# Fitting a nanobody to the helices of FlgN

How can a binder cover greasy side chains without stranding the charges around them? This helical site on the bacterial flagellar protein FlgN poses that problem, mixing leucine, isoleucine and tyrosine with glutamate, lysine and arginine.

Target sequence: MASHSFTVPEPGAPAAVRPEGELLQRLLDLYREETEIYGRVLELSREQGRLVRAGSSLGDVRRVLEQKKKCLETISRLERMEQRNKQEWERRRHGFSRSGRLRLQQALDGVSGLIEEILACEEQNDMELIEQASAI

Starting nanobody: QVQLQESGGGLVQPGGSLRLSCAASGTISLSSAMGWYRQAPGKERELVASILFLDYTKYAESVEGRFTISRDNVKNTLYLQMNSLKPEDTAMYYCRDFIHSSWGQGTQVTVSS

The predicted pose of the binder on its target:
């Protein structure tokens, strides 16, 4: 004998688990936005290098750095806004279709590639700044 | 602003293992876009491993299969598990938060026989 007193949830309980397609599309939209923003960061990093090589004013370089900072702050906000969706994907991903997982992988490969280009550019910018300081 | 502190480096024999940790402080959690870099004496810094989000990871060819990057969201800590260490893995290891553009101070890993 085992009696239970489980109560059926009241009407108005939180909505059922979100369909894979809806969650997947939300994450793809995030990475599309990040791709656009990281693309701008890469352009700004390249502009920084050009300004330094041309001997441009510190004000011009600082303006580019402030624009990069704003881009990175926007990415940080997007990441925080989507944290729950990313956690839901991690929890549920083994039950998602192979095609859905592949689409997300491809989006992440794209973002990762941009990040790698940005980091290479930033490393070159740092080397050029050091060389310029040494020549003084 | 995020401050990063690496730990777990040390001296180890070839074939040995180390686990590096990177902890954040301040009011902002580690971002979901993090990486480990290393710089050996006289060489350029190189990206060793990166993690985007909870489970998307990439590795340099020289460490793939031997190193594992992971993240503990509860402890707000990034890890690098390094197995089958080789003398060429000797370097100062740094963690980086790609979104906040912040670096740690570094932790030395020395692999010598």
């Amino acid at each position: 004998m085992a009696s239970h007193s489980f109560t059926v949830p009241e009407p108005g309980a939180p909505a059922a688990v979100r369909p894979e397609g809806e969650l997947l599309q939300r994450l793809l939209d995030l990475y599309r936005e990040e791709t656009e923003i990281y693309g701008r960061v890469l352009e700004l990093s390249r502009e920084q290098g050009r300004l330094v090589r041309a001997g441009s004013s510190l004000g011009d370089v600082r303006r580019v750095l402030e624009q990069k900072k704003k881009c990175l702050e926007t990415i940080s906000r997007l990441e925080r806004m989507e944290q729950r969706n990313k956690q839901e994907w991690e929890r549920r991903r083994h039950g998602f279709s192979r095609s859905g997982r592949l689409r997300l992988q491809q989006a992440l490969d794209g973002v990762s590639g941009l990040i790698e280009e940005i980091l290479a550019c930033e490393e070159q910018n740092d080397m050029e700044l050091i060389e310029q300081a040494s020549a003084i | 602003q995020v401050q990063l502190q690496e730990s777990g480096g040390g001296l180890v024999q070839p074939g040995g293992s180390l686990r590096l940790s990177c902890a954040a402080s301040g009011t902002i959690s580690l971002s979901s876009a993090m990486g480990w870099y290393r710089q050996a004496p006289g060489k350029e810094r190189e990206l060793v491993a990166s993690i985007l989000f909870l489970d998307y990871t990439k590795y340099a060819e020289s460490v793939e299969g031997r190193f594992t990057i992971s993240r503990d969201n509860v402890k707000n800590t990034l890890y690098l598990q390094m197995n089958s260490l080789k003398p060429e893995d000797t370097a100062m290891y740094y963690c980086r938060d790609f979104i906040h553009s912040s670096w740690g101070q570094g932790t030395q890993v020395t692999v010598s026989s």

All structures and binding outcomes here are computed from models, not measured. Numbering is sequential along each chain, without an antibody numbering scheme. Each step alters the incumbent, the best design so far. Substituted residues belong to the binder, and the partners they touch belong to FlgN.

## Step 1

Phe98 in CDR3 rests against Ile115 and Leu119. True or false: with p.Phe98Leu, the binder no longer binds as well as the incumbent.

True, it is predicted to bind less well, and the starting design stays. The variant cannot be placed reliably. Leucine is still hydrophobic but may cover this patch less fully than a ring.

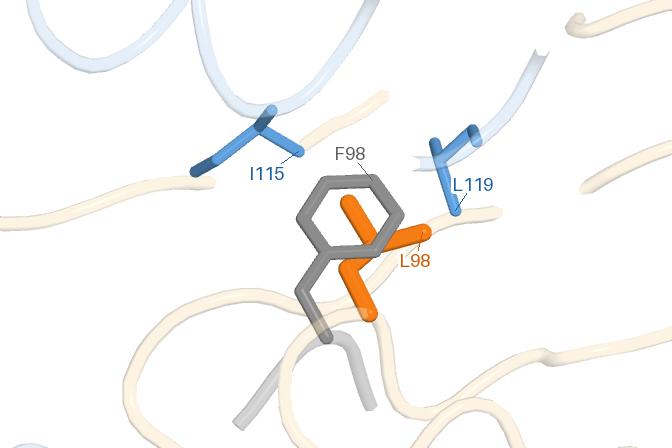
Close-up of p.Phe98Leu with target Ile115 and Leu119, showing the old side chain in gray, the new in orange and the target's residues in blue. Each close-up shows one of several predicted models, with close polar atoms joined by dashes; the text follows the consensus of the predictions, so the two can differ.

## Step 2

Lys58 in CDR2 forms a salt bridge with Glu116, while Arg96 in CDR3 grazes Leu119. True or false: p.Lys58Tyr with p.Arg96Ile would boost affinity.

False; predicted affinity goes down, and both are dropped. No dependable binding geometry emerges. Losing the salt bridge may contribute, although the substitutions are not tested separately.

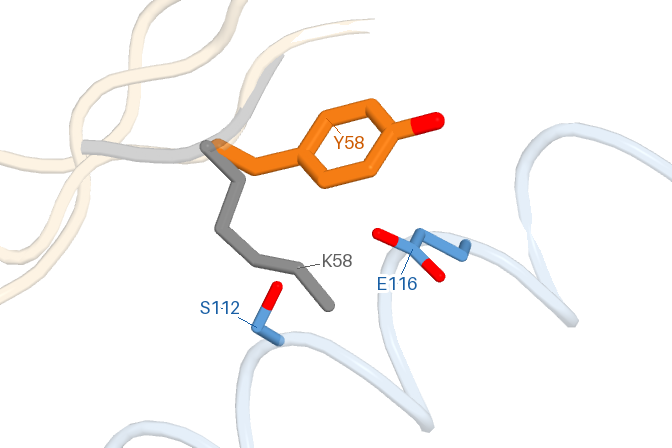
The p.Lys58Tyr substitution beside target Ser112 and Glu116.

## Step 3

In CDR2, Phe53 contacts Tyr31, Glu79 and Lys86. Tyr56 lies along Gln105, Leu108, Asp109 and Ser112, hydrogen-bonding to Asp109. Is binding gained or reduced with p.Phe53Tyr and p.Tyr56Trp?

Gained, by prediction, and both are kept. The binder shifts: Tyr53 meets Tyr31, Leu108, Val111 and Ile115 and hydrogen-bonds to Glu34, Glu79 and, through a backbone contact, Ser112. Trp56 covers Asp109, Ser112 and Gly113. The added hydroxyl plausibly suits the acidic surroundings, offsetting binder Ser32's lost bond to Glu79, but the credit cannot be divided.

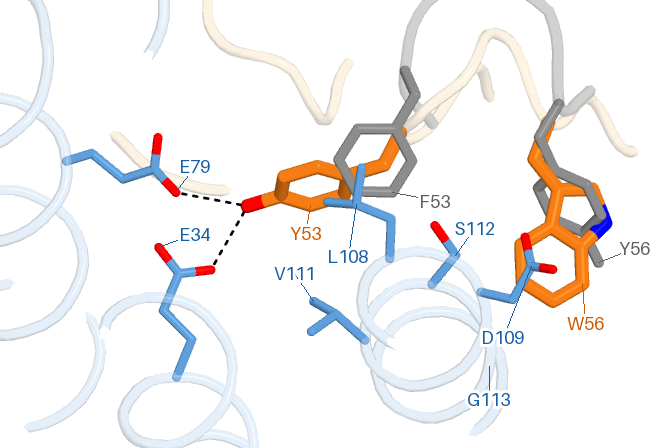
The p.Phe53Tyr and p.Tyr56Trp substitutions among target Glu34, Glu79, Leu108, Asp109 and Ser112.

## Step 4

Tyr53 holds those contacts, while Lys58 now only brushes Glu116. If the incumbent acquires p.Tyr53Arg and p.Lys58Ile, which direction would binding move?

Sharply downward, the prediction says, so neither stays. The complex is too uncertain to read. Arginine could pair with the glutamates, but may fit poorly against Leu108 and Val111.

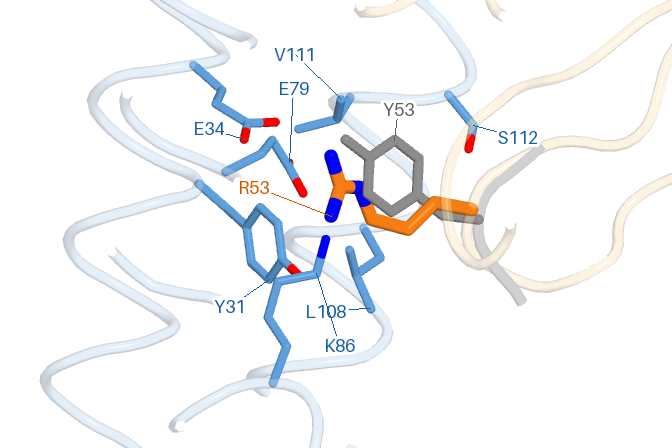
The p.Tyr53Arg substitution near target Tyr31, Glu34, Glu79, Leu108 and Val111.

## Step 5

In CDR3, Ile99 touches Ile75, Ser76 and Glu79, and Ser101 skims Leu72. True or false: p.Ile99His with p.Ser101Leu leaves the binder weaker than the incumbent.

True, it is expected to be far weaker, and the pair is discarded. No clear arrangement is found. Polar histidine may be unwelcome beside Ile75, or leucine may crowd the loop.

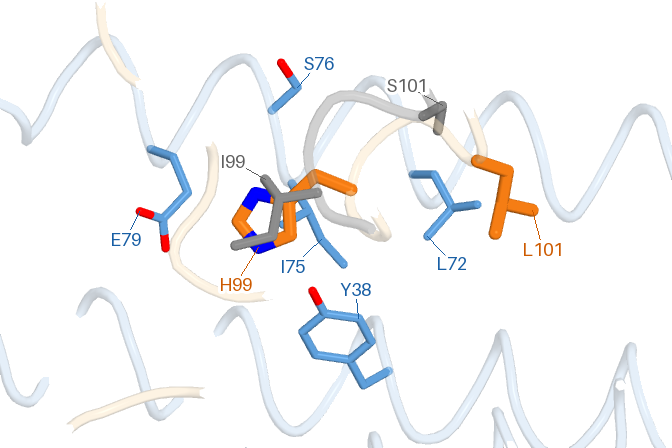
The p.Ile99His and p.Ser101Leu substitutions near target Leu72, Ile75, Ser76 and Glu79.

## Step 6

Ser32 in CDR1 just reaches Lys86, and Phe98 sits against Leu119. True or false: p.Ser32Gly with p.Phe98His would raise affinity.

False; computed affinity falls steeply, and the incumbent stands. The binder's position becomes uncertain. Glycine may loosen CDR1, while histidine offers a smaller, more polar ring to a greasy surface.

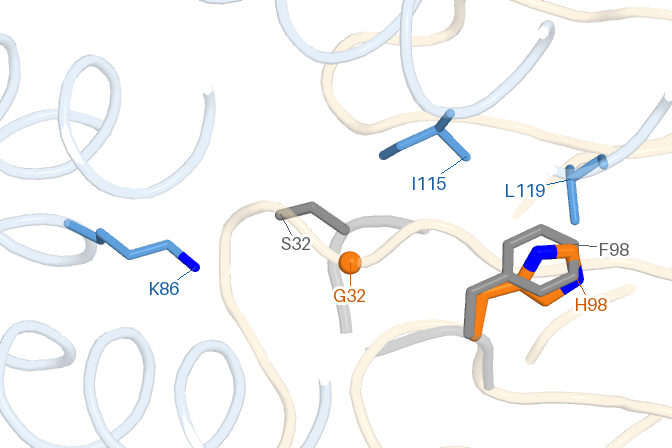
The p.Ser32Gly and p.Phe98His substitutions with target Lys86, Ile115 and Leu119.

## Step 7

Ala33 in CDR1 makes slight contact with Ile115. Is binding gained or reduced with p.Ala33Asn?

Gained in the model, and Asn33 is carried forward. Its amide hydrogen-bonds to Tyr38, which a methyl group cannot do, and this probably helps. The binder also repositions: its Ser32 regains Glu79 and its Tyr37 reaches Leu119, while its Tyr53 gives up the side-chain bonds to Glu34 and Glu79.

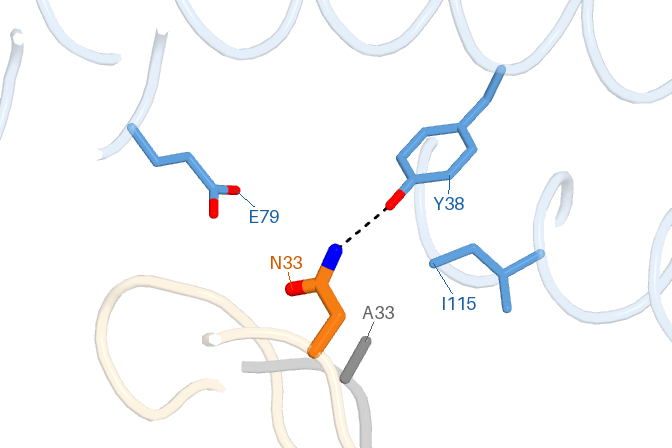
The p.Ala33Asn substitution with target Tyr38, Glu79 and Ile115.

## Step 8

Tyr53 now contacts Leu30, Tyr31, Glu79 and Lys86 and hydrogen-bonds to the backbone of Glu79 and Glu82. Trp56 touches Gln105 and Leu108 and bonds to Asp109. Suppose the incumbent acquires p.Tyr53Pro and p.Trp56Tyr: which way would binding move?

Upward, as modelled, and both are adopted. Pro53 keeps contact with Lys86, and the restored Tyr56 recovers its starting contacts. Binder Leu52 reaches Val111, Leu54 trades Leu27 for Leu108, and Asp55 forms a salt bridge with Arg93. Binder Arg71 also escapes the like charge of Lys86. Compact, rigid proline may help its neighbors settle, though its effect is not isolated.

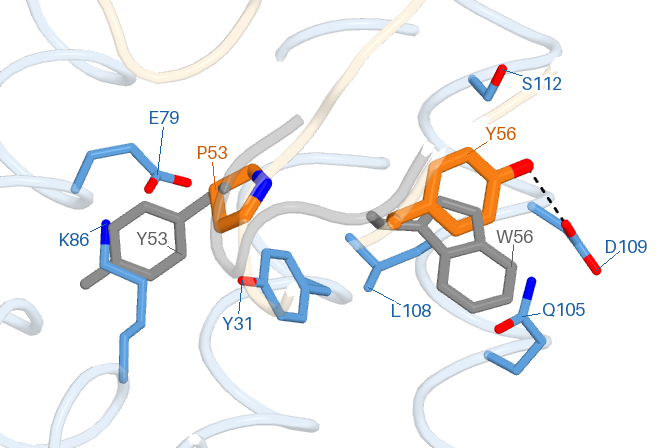
The p.Tyr53Pro and p.Trp56Tyr substitutions with target Tyr31, Lys86, Gln105, Leu108 and Asp109.

## Step 9

Ser50 in CDR2 grazes Ser112, and Phe98 covers Ile115 and Leu119. True or false: with p.Ser50Thr and p.Phe98Met, the binder no longer matches the incumbent.

True, predicted binding is much poorer, and both are dropped. Thr50 makes no lasting contact, while Met98 touches the same partners as phenylalanine. The contacts do not explain so large a loss.

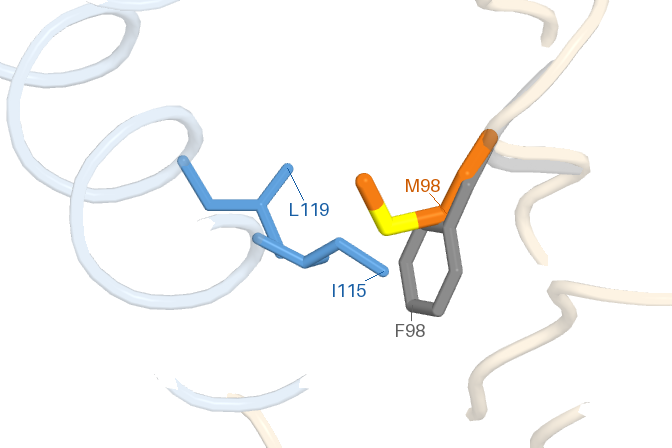
The p.Phe98Met substitution against target Ile115 and Leu119.

## Step 10

Leu52 in CDR2 lies against Leu108, Val111 and Ser112, and Phe98 still covers Ile115 and Leu119. True or false: p.Leu52Ile with p.Phe98Arg would boost affinity.

False; expected affinity drops heavily, and neither is kept. The model cannot settle on a complex. Arginine brings charge to a hydrophobic patch, and isoleucine's branching may disturb CDR2.

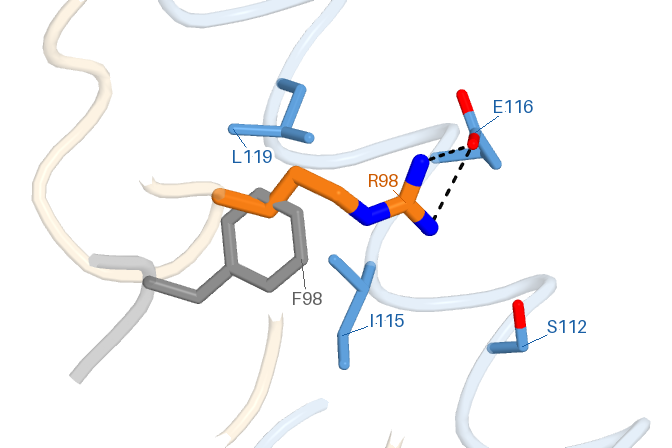
The p.Phe98Arg substitution near target Ser112, Ile115, Glu116 and Leu119.

## Step 11

Leu52 has the same partners, and Ile99 touches Ile75 and Ser76. Is binding gained or reduced with p.Leu52Tyr and p.Ile99Phe?

Gained, according to the prediction, and both go forward. The binder shifts, setting Phe99 among Tyr38, Leu72, Ile115 and Ile118. Tyr52 lies on Ser112 and Ile115 and hydrogen-bonds to Glu116. Binder Pro53 moves from Lys86 to Tyr31, and Leu54 gains a backbone hydrogen bond with Arg93. The rings probably bury more hydrophobic surface, outweighing lost contacts at binder Ser32 and Tyr37.

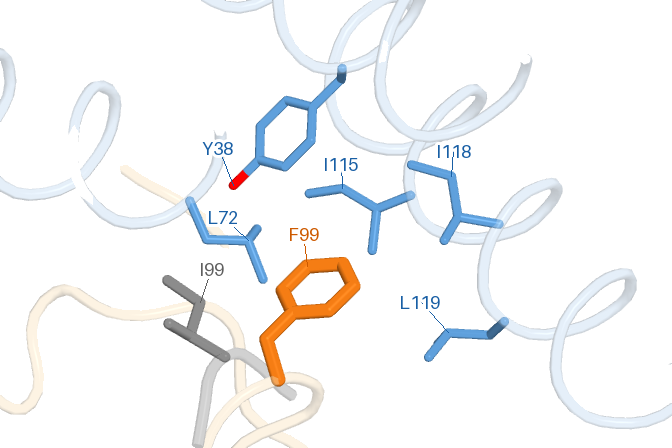
The p.Ile99Phe substitution among target Tyr38, Leu72, Ile115 and Ile118.

## Step 12

Ser31 in CDR1 brushes Lys86. Besides its bond with Arg93, Leu54 in CDR2 nestles among Tyr31, Lys86, Trp89, Leu104 and Leu108. Where would binding move if the incumbent acquired p.Ser31Asn and p.Leu54Ser?

Far downward in the model, so both are set aside. No trustworthy placement results. Small, polar serine would likely leave leucine's largely nonpolar pocket unfilled, though Asn31 may also contribute.

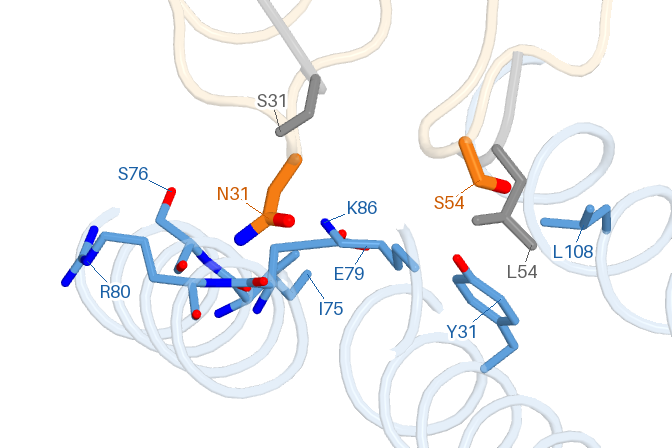
The p.Ser31Asn and p.Leu54Ser substitutions near target Tyr31, Glu79, Lys86 and Leu108.

## Step 13

Phe99 spans Tyr38, Leu72, Ile115 and Ile118. True or false: with p.Phe99Leu, the binder falls short of the incumbent.

True, it is predicted to bind less well, so Phe99 remains. Leu99 retains only Leu72. This lone substitution suggests that the position needs the ring's reach as well as hydrophobicity.

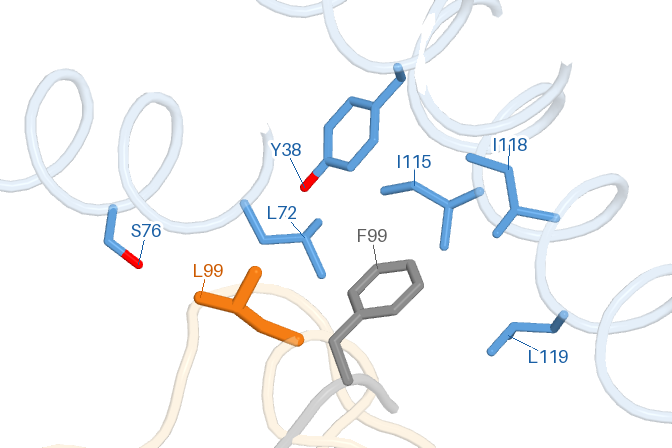
The p.Phe99Leu substitution with target Tyr38, Leu72, Ile115 and Ile118.

## Step 14

In CDR1, neither Ser29 nor Ser32 touches the target consistently. True or false: p.Ser29Phe with p.Ser32Leu would increase affinity.

True, computed affinity goes up, and both join the incumbent. Leu32 leans on Glu79 and Phe29 skims Arg80, while binder Tyr52 loses its bond to Glu116. The larger side chains may cover the nonpolar stems of those charged residues, but such modest contacts explain the gain only partly.

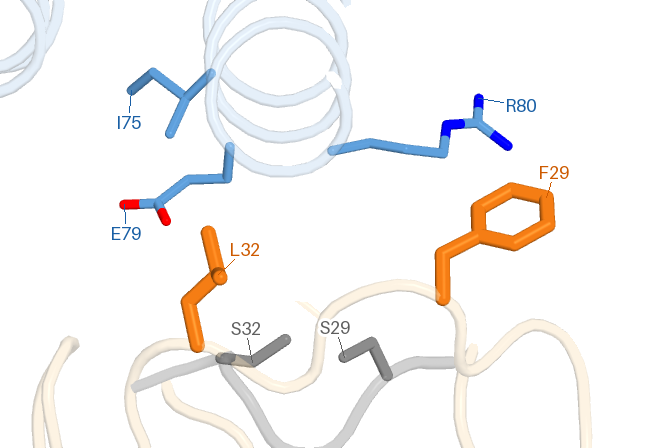
The p.Ser29Phe and p.Ser32Leu substitutions near target Ile75, Glu79 and Arg80.

## Step 15

Leu54 fills its pocket between Tyr31, Lys86, Trp89, Leu104 and Leu108, while Asp55 sits near the like-charged Glu90. Is binding gained or reduced with p.Leu54Val and p.Asp55Arg?

Greatly reduced, by prediction, and neither is retained. The binding geometry is unresolved. Arginine could attract Glu90 but might repel Arg93, and valine may be too short for the pocket.

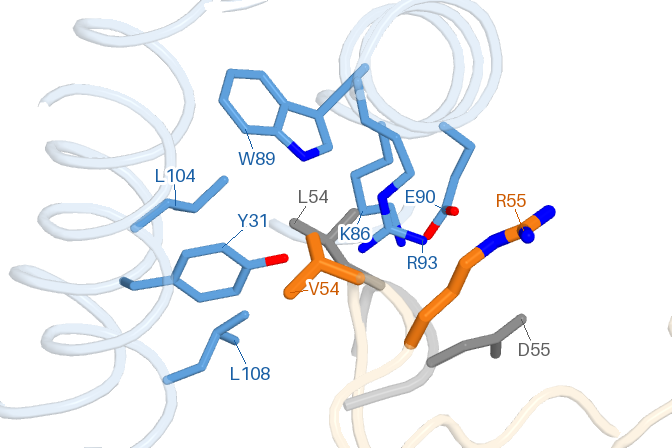
The p.Leu54Val and p.Asp55Arg substitutions near target Tyr31, Trp89, Glu90, Arg93 and Leu108.

## Step 16

Arg96 grazes Leu119, and Phe99 still spans Tyr38, Leu72, Ile115 and Ile118. Given p.Arg96Asp and p.Phe99Thr, which direction would the incumbent's binding move?

Steeply downward, the model suggests, and both are dropped. No convincing complex forms. Threonine probably underfills the hydrophobic cluster, and aspartate may be repelled by the target's nearby glutamates.

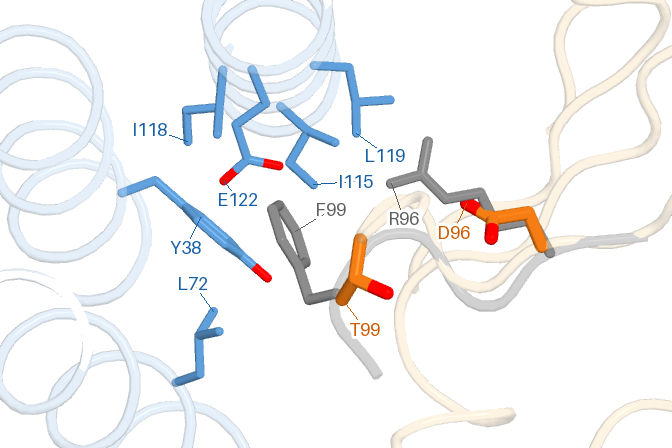
The p.Arg96Asp and p.Phe99Thr substitutions near target Tyr38, Leu72, Ile118, Leu119 and Glu122.

## The resulting design

The best design comes from step 14 and carries p.Ser29Phe, p.Ser32Leu, p.Ala33Asn, p.Leu52Tyr, p.Phe53Pro and p.Ile99Phe. It is predicted to bind far better than the start, through a confidently modelled interface.

Final sequence: QVQLQESGGGLVQPGGSLRLSCAASGTIFLSLNMGWYRQAPGKERELVASIYPLDYTKYAESVEGRFTISRDNVKNTLYLQMNSLKPEDTAMYYCRDFFHSSWGQGTQVTVSS

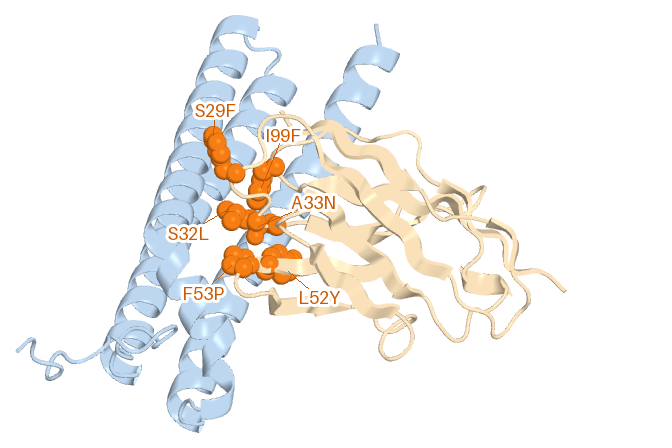
The whole final complex, with the target pale blue, the binder pale orange and side chains differing from the start as orange spheres.

## What FlgN asks of a binder

The predictions favor large hydrophobic anchors: binder Phe99 among Tyr38, Leu72, Ile115 and Ile118, Phe98 on Leu119, and Leu54 in the pocket around Tyr31, Trp89 and Leu108. They also favor polar partners alongside these, with binder Asn33 bonding to Tyr38, Tyr56 to Asp109, and Lys58 to Ser112 and Glu116. Tyrosine at binder position 52, proline at 53 and nonpolar bulk at 29 and 32 complete the fit, though each arrives in a paired change.

The predictions disfavor smaller, polar or charged replacements at 54, 98 and 99, and variants lacking Lys58. That evidence is clearest at 98 and 99, where even leucine, introduced alone, lowers predicted binding.